Scientist: The target is the oxidoreductase YfjR from the Pseudomonas syringae group: MSSLKIAVLGTGLMGYGMAMNIAKSGHQTSVWNRTQSKANPLSEFDISIAPEAASAVSEADIVVTMLIDAQAVKEVMNTALPALKKNAIWLQCSTVGLEGTLQLAAMAKSYSVPFFDSPVLGSKDAAEDGSLIVVSSGPSDLKDTVTPVFEAIGSRIMWMGENPKETLNN

The starting design is a 65-residue minibinder: MKKEEIRELLKKYREAVKFFIKEFIKVVMKNEDDSEDLDEIIKQFISITEKFAYEFIDLLIEKLQ

Co-folded model of the target and the binder:
């Protein structure tokens, strides 16, 4: 059983079910939400509820963001990025649009943090069922490392713009 | 110039878009009575559609260099 330390920042409409499924798949899971009451019920799933985003991510191998918009992600990651341990990976799942994604990718680059742009398609129920469609791009050499998180939250992973270059270039 | 590689890239892009649109329609139909979910699903669709276009164009530029 592969065991990773995963932090999920944002436990609103979608993030709650995502965190639940990540923990159920056997990963040591920490969560943070600005409105803590939306995170508190996750303690039933052996999930740690952090009081601050920085403490949620300090031991994480992978950080997942699922927040309302690009501004919310930027505000939270301003404190979380400096707190990441070396070689931690950022999976950005929030719906932030193209311009938001480019700004967040630049932010990750400035901290030398590997970044996967990983929006999802699905409802609250799909998040709770682990049946989201994940559309992800990022560093090909880390794809196998992050795949277990995507498999916990989704029924289909669509890899884009990353390096199945052998598939697309050949 | 590798026209066959570009043709295969275009075919893969077409199939990915086709699959994504079909899945989007299913998600909308399943959630047609929940306005909060639908609003979020539409935002997801727009954002992912932008991602498809941007990343496909970048990959095509890379292949043409």
């Amino acid at each position: 059983m592969s065991s990773l330390k995963i932090a999920v920042l944002g436990t609103g409409l979608m993030g709650y079910g995502m965190a639940m499924n990540i923990a159920k798949s056997g990963h040591q899971t920490s969560v943070w939400n600005r409105t803590q009451s939306k995170a508190n019920p996750l303690s039933e799933f052996d999930i740690s509820i952090a009081p601050e985003a920085a403490s949620a991510v300090s031991e994480a191998d992978i950080v997942v963001t699922m927040l309302i918009d690009a501004q919310a992600v930027k505000e939270v990651m301003n404190t979380a990025l400096p707190a990441l341990k070396k070689n931690a990976i950022w999976l950005q799942c929030s719906t932030v649009g193209l311009e938001g994604t480019l700004q967040l990718a630049a932010m990750a680059k400035s901290y030398s943090v590997p970044f996967f742009d990983s929006p999802v398609l699905g409802s609250k129920d799909a998040a709770e069922d682990g049946s989201l469609i994940v559309v992800s791009s990022g560093p090909s050499d880390l794809k196998d490392t992050v795949t277990p998180v995507f498999e916990a939250i989704g029924s289909r992973i669509m890899w884009m713009g990353e390096n199945p270059k052998e598939t697309l270039n050949n | 110039m590798k026209k066959e590689e570009i043709r295969e890239l275009l075919k893969k892009y077409r199939e990915a878009v086709k699959f994504f649109i079909k899945e989007f329609i299913k998600v909308v139909m399943k959630n047609e009575d929940d306005s909060e979910d639908l609003d979020e699903i539409i935002k997801q669709f727009i954002s992912i559609t932008e991602k498809f276009a941007y990343e496909f164009i970048d990959l095509l530029i890379e292949k043409l260099q």

How does it sit?

Colleague: Two helices make the contact. The first lies against target L121, I133, R156 and M158. The second runs from target L13 and S123, past the loops around G97 and P119, to K165. Every structure here is computed, and each verdict on binding comes from a predicted interface score, never a measurement.

Scientist: Each trial edits the parent sequence, the best binder so far. The first makes D37S, I46K and K63V. D37 touches target S123 and hydrogen-bonds to the K124 backbone, I46 has no stable partner, and K63 grazes target L168.

Colleague: Predicted affinity is about unchanged, so the parent sequence stays. S37 only brushes S123, and K46 and V63 hold nothing. The lost backbone bond seems dispensable.

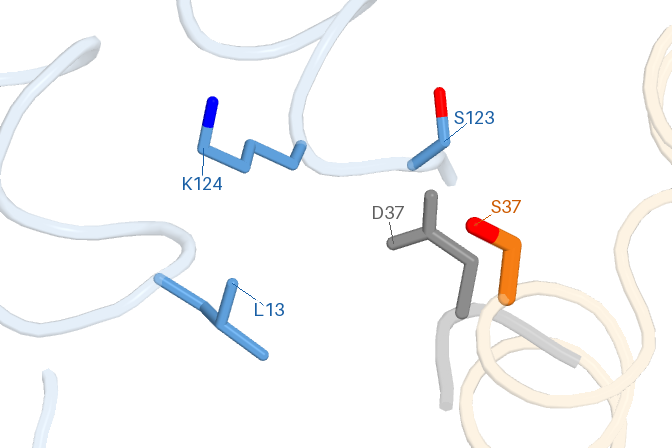
D37S near target L13, S123 and K124, with the old side chain gray, the new one orange and target residues blue. In every panel, a dashed line is a polar contact in that particular model; the description keeps to bonds found in a majority of the models.

Scientist: What about F45Y? F45 has no lasting contact with the target.

Colleague: The score is level, and the edit is dropped. Y45 makes no lasting contact either, so its hydroxyl probably has nothing to bind.

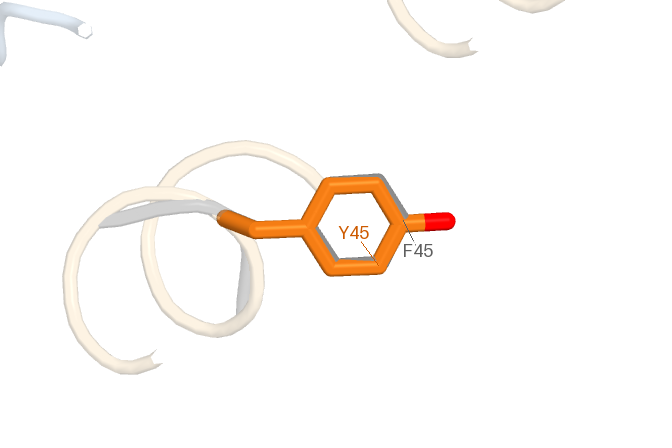
F45Y, with no target residue close enough to draw.

Scientist: Next are Q44W, K51V, F52L and E55D. Q44 lies on target V120 and L121 and bonds to the G122 backbone. K51 forms a salt bridge with target D117, F52 covers M158 and M160, and E55 bonds to S137.

Colleague: The set is predicted to weaken binding greatly and is discarded. No reliable pose emerges. Losing several polar anchors together may be responsible, but no single edit can be blamed.

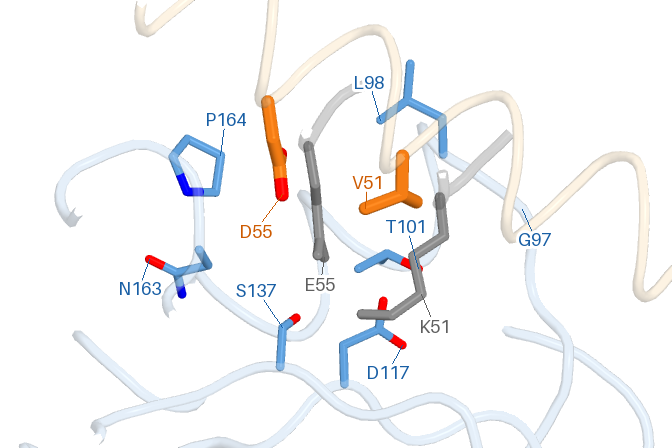
K51V and E55D among target G97, L98, T101, D117 and S137.

Scientist: And F19I, where the ring rests on target R156 and M158?

Colleague: Predicted affinity increases, and F19I enters the parent sequence. I19 keeps both partners, while binder E23 gains a salt bridge to R156, although hydrogen bonds from binder D37 and E40 disappear. The smaller side chain may let that charged pair approach.

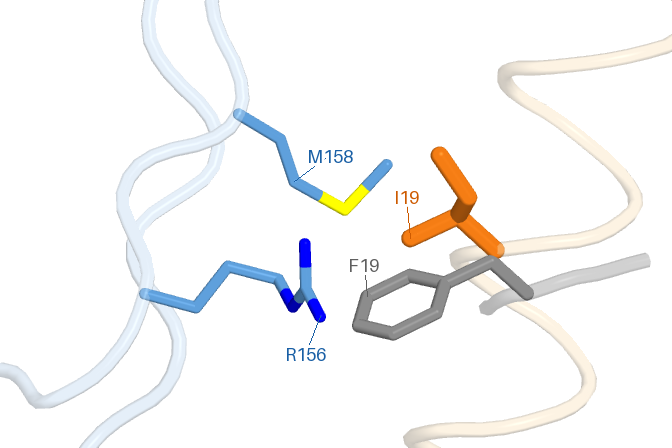
F19I beside target R156 and M158.

Scientist: Now F24T, I41Y, Q44L and E55M. F24 and Q44 rest on target L121, with Q44 also bonding to G122. I41 skims both, and E55 meets target S137 and M160.

Colleague: This is computed to be very unfavorable and is left behind. There is no dependable pose to inspect. Threonine offers L121 less nonpolar surface, and leucine cannot make glutamine's hydrogen bond; either could matter.

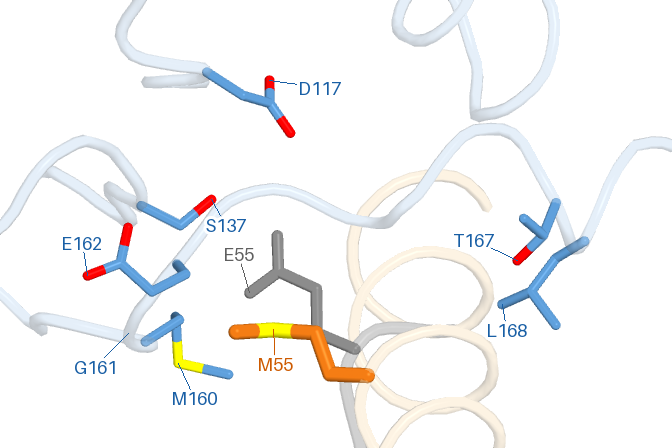
E55M near target D117, S137 and M160.

Scientist: How do F20L, F52M and D58M fare? F20 contacts target M158, F52 contacts V135 and M160, and D58 has no regular partner.

Colleague: They are superior by the score, and all carry forward. L20 touches only lightly and M52 keeps M160, while M58 reaches target P164 and T167. Binder A16 also picks up M160. Methionine suits a proline ring better than aspartate does, a plausible gain, though its share is not isolated.

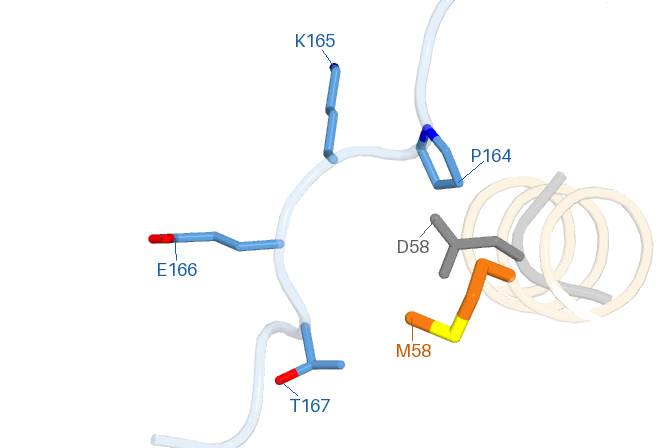
D58M beside target P164, K165, E166 and T167.

Scientist: Then N31D, I41A and S47A. N31 brushes target S123, I41 skims L121 through S123, and S47 hydrogen-bonds to the target's G97 backbone.

Colleague: Predicted affinity decreases, so none is kept. D31 and A41 remain marginal, and A47 just grazes target T95 and G97. Alanine lacks the hydroxyl for that backbone bond, which may explain part of the decline.

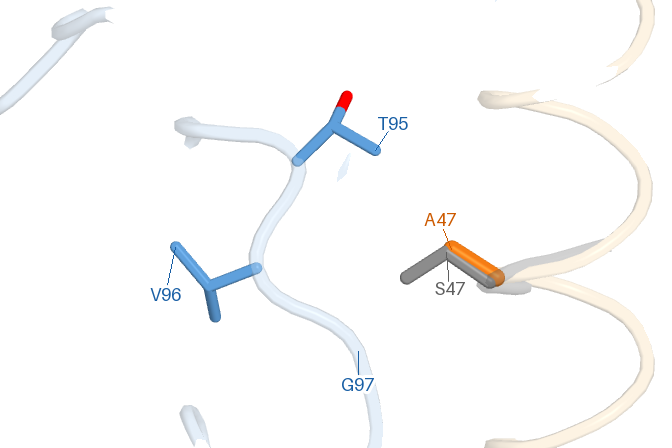
S47A near target T95, V96 and G97.

Scientist: Take V27A, E40L, I46K and E55R. V27 leans on target L121, E40 grazes T95, and I46 is free. E55 touches target S137 and P164 but sits near the negative D117.

Colleague: The combination is predicted to strengthen binding and becomes the parent sequence. R55 bonds to the backbone of target M160 and E162, and L40 settles on target M14. A27 and K46 have no stable partners. Arginine removes a likely repulsion and can donate to backbone carbonyls, while leucine suits methionine, but the credit belongs to the group.

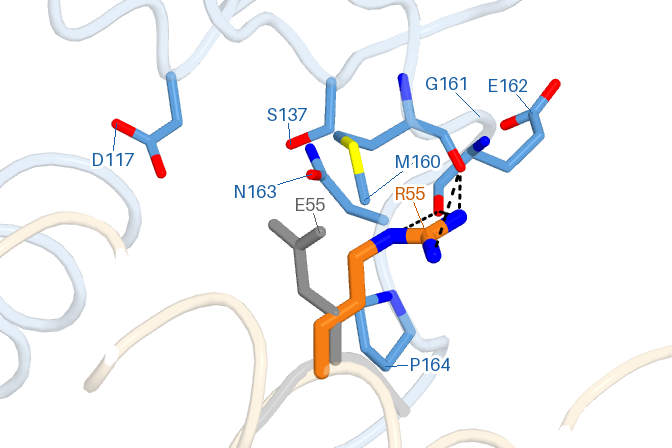
E55R among target D117, S137, M160, E162 and P164.

Scientist: What does E62N do? E62 lies against target P164 and K165 and bonds to the K165 backbone.

Colleague: It is neutral by the score and is not adopted. N62 merely brushes target E166, suggesting that the old contacts add little.

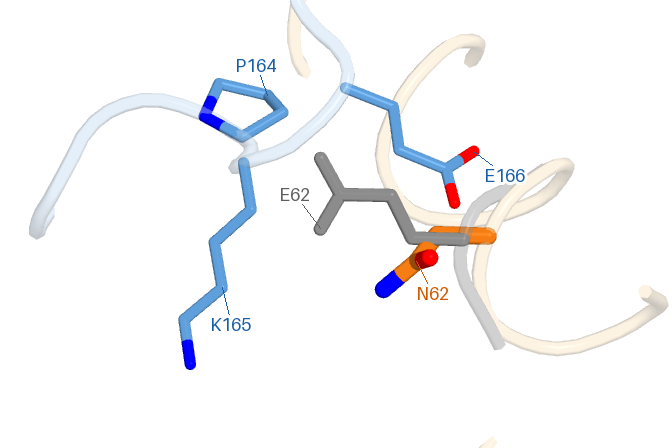
E62N near target P164, K165 and E166.

Scientist: And E62I, replacing the same glutamate with a nonpolar residue?

Colleague: Predicted affinity holds steady, as does the parent sequence. I62 rests on target P164 without the hydrogen bond. This edge of the interface appears tolerant.

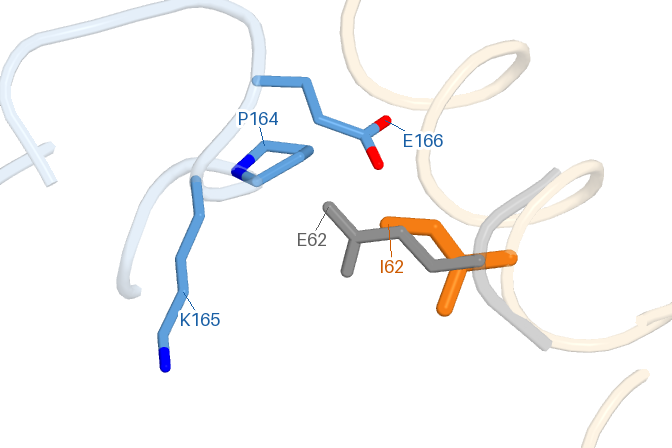
E62I beside target P164, K165 and E166.

Scientist: Consider A16Q, I48L and E62D. A16 touches target M160, I48 sits on P119 and V135, and E62 still meets P164 and K165.

Colleague: The score scarcely moves, and they are set aside. Q16 keeps M160, D62 grazes K165, and L48 adds target L121 to the old partners. Leucine apparently fills this nonpolar patch about as well as isoleucine.

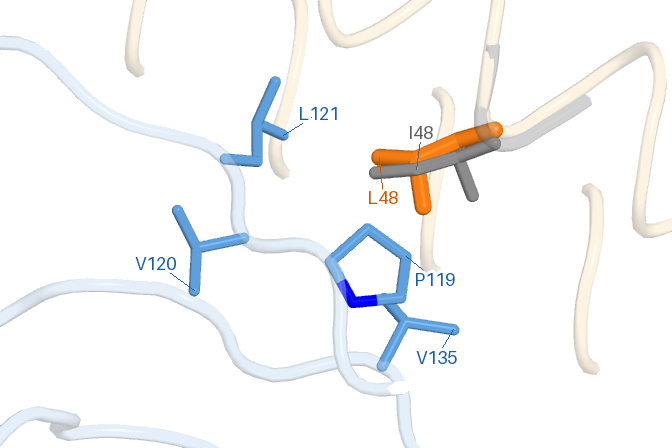
I48L against target P119, V120, L121 and V135.

Scientist: How about E23D, K51Q and L59I? E23 touches target I133 and pairs with R156. K51 bonds to target T101 and pairs with D117, and L59 touches P164.

Colleague: No real change in binding is predicted, so the parent sequence stands. D23 keeps the salt bridge and I59 keeps P164. Q51 hydrogen-bonds to both T101 and D117, so a neutral donor may serve in place of the charge.

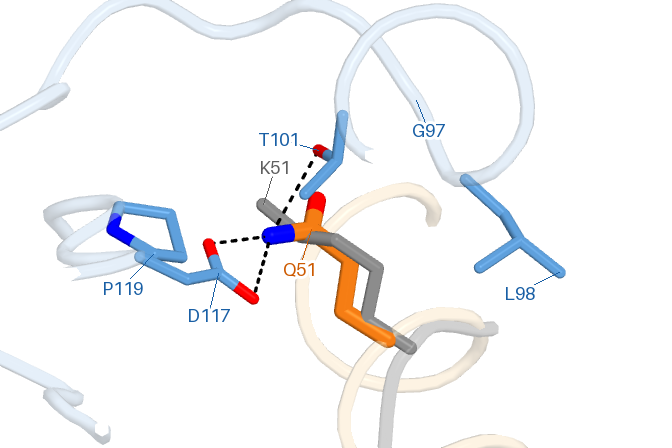
K51Q near target G97, L98, T101 and D117.

Scientist: Next come F45E, K51F, R55K and E62Q. F45 now grazes target L121. K51 holds target T101 and D117, R55 the M160 and E162 backbone, and E62 the K165 backbone.

Colleague: The variant is inferior by the score and is rejected. E45 and Q62 hardly make contact, while K55 still bonds to the loop backbone. F51 lies against D117 with no bond to offer. Covering a carboxylate with a nonpolar ring is a likely cost, though not tested alone.

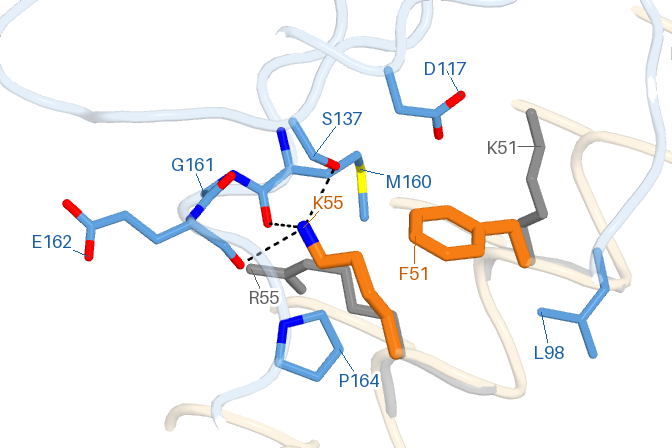
R55K and K51F near target L98, D117, S137, M160 and E162.

Scientist: What of D37H? D37 currently touches target S123.

Colleague: Predicted affinity is much the same, and D37 stays. H37 adds contact with target K124 and a bond to its backbone, while binder I41 loses target G122. As with serine here, that bond seems to count for little.

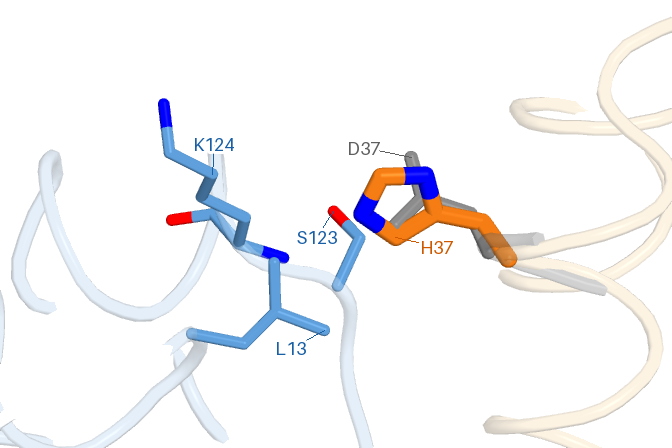
D37H near target L13, S123 and K124.

Scientist: Now D39A, K43A, R55H and E62A. D39 is free, K43 lies on target T95, and R55 and E62 bond to backbone along the target's M160 to K165 stretch.

Colleague: These are computed to be roughly neutral and are not retained. The alanines touch little or nothing, while H55 bonds to the M160 backbone and to target N163. Histidine may preserve enough hydrogen bonding to stand in for arginine.

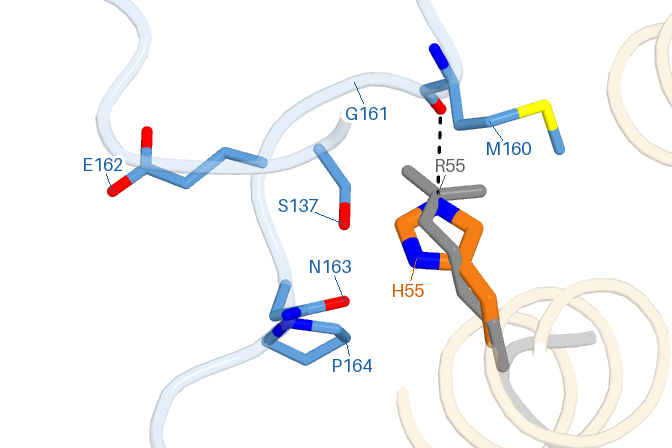
R55H beside target M160, G161, E162 and N163.

Scientist: And E36V, where the glutamate just brushes target L13?

Colleague: The score is essentially flat, leaving the parent sequence as it is. V36 has no lasting contact, probably because it sits too far out to use L13.

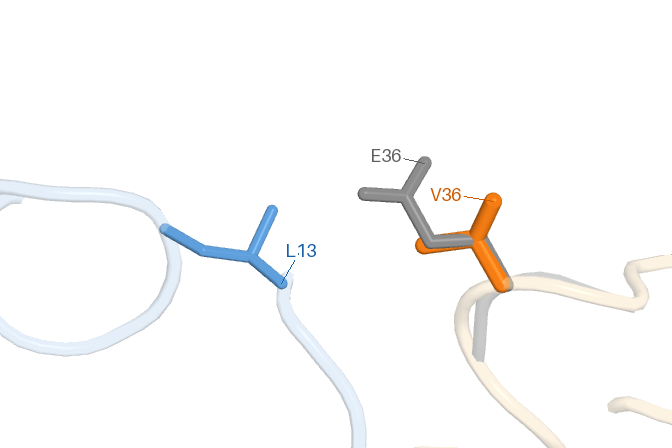
E36V near target L13.

Scientist: Take L20H, Q44M, F45M and Y54W. L20 and F45 touch the target lightly. Q44 contacts target L121 and bonds to G122, and Y54 lies on L98, L102 and T167.

Colleague: Predicted affinity decreases sharply, and the set is dropped. H20 and M45 remain marginal, and W54 trades T167 for target P164. M44 touches target M14, V120 and L121 but loses the backbone bond, and binder F24 leaves L121. Extra nonpolar contact may not replace that bond, though the other edits could contribute.

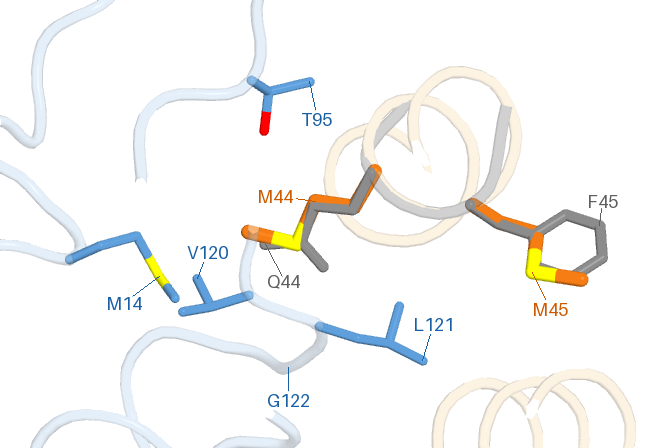
Q44M and F45M near target M14, V120, L121 and G122.

Scientist: What about I48M, E50F, Y54W and R55A? I48 covers target P119 and V135, E50 bonds to the L98 backbone, Y54 rests on L98, L102 and T167, and R55 bonds to M160 and E162.

Colleague: The result is far inferior by the score and is not kept. No trustworthy pose is found. Phenylalanine and alanine cannot make those side-chain hydrogen bonds, and tryptophan may fit poorly, but the causes cannot be separated.

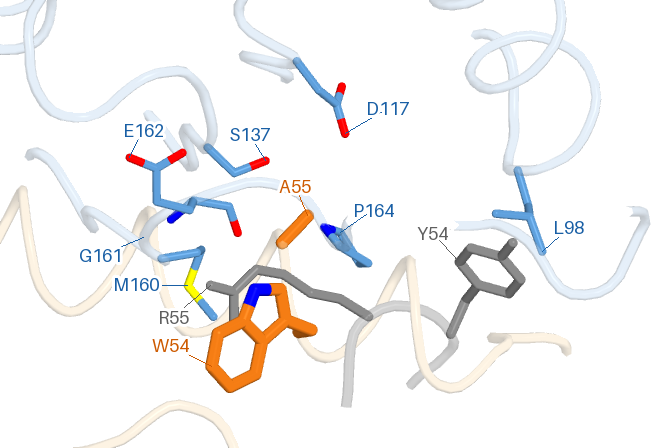
R55A and Y54W, laid onto the earlier design's pose, near target L98, D117, M160 and E162.

Scientist: Then E23F, F24R, E36S and E62A. E23 pairs with target R156, F24 rests on L121, E36 brushes L13, and E62 meets P164 and K165.

Colleague: They are predicted to weaken binding substantially, so the parent sequence remains. F23 contacts target L121, G122 and I133 without the salt bridge, and the other new residues hold nothing. Since edits at binder positions 36 and 62 are tolerated in other trials, the first helix is the likelier source.

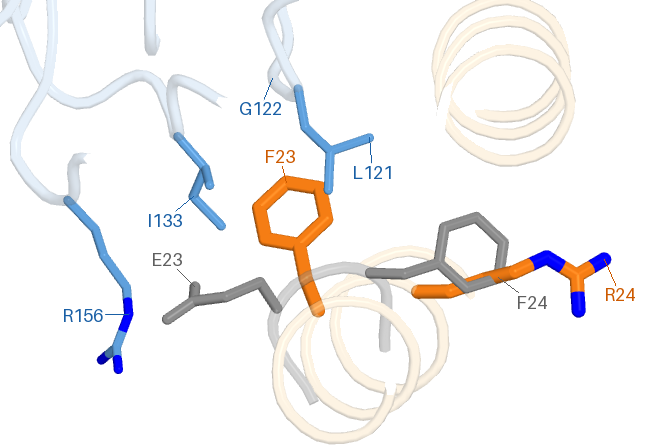
E23F and F24R near target L121, G122, I133 and R156.

Scientist: Which design is best overall?

Colleague: It carries F19I, F20L, V27A, E40L, I46K, F52M, E55R and D58M, and its predicted affinity is far above the start, with a confidently modelled interface: MKKEEIRELLKKYREAVKILIKEFIKAVMKNEDDSEDLDLIIKQFKSITEKMAYRFIMLLIEKLQ

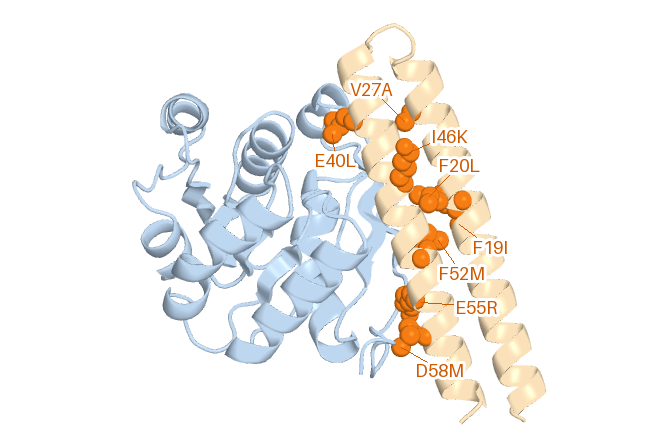
The final complex, with the target pale blue, the binder pale orange and side chains that differ from the start as orange spheres.

Scientist: So what does this target want from a binder?

Colleague: The predictions favor nonpolar packing interspersed with well-placed polar groups. Only F19I shows a gain on its own, so most preferences are inferred from grouped edits.

For packing, they favor binder I19 on target R156 and M158, F24 on L121, and L40 on M14. They also favor isoleucine or leucine at 48 on target P119 and V135, M52 on M160, Y54 on L98 and L102, and M58 on P164 and T167.

For polar contacts, they favor an acid at binder 23 facing target R156, and lysine or glutamine at 51 facing T101 and D117. Binder Q44, S47 and E50 bond to the target backbone at G122, G97 and L98. Arginine or histidine at 55 reaches the M160 loop.

Binder positions 36, 37, 45 and 62 appear to offer little to gain. The predictions argue against combinations that replace those polar anchors with nonpolar side chains, take the ring from position 24, or enlarge Y54 to tryptophan.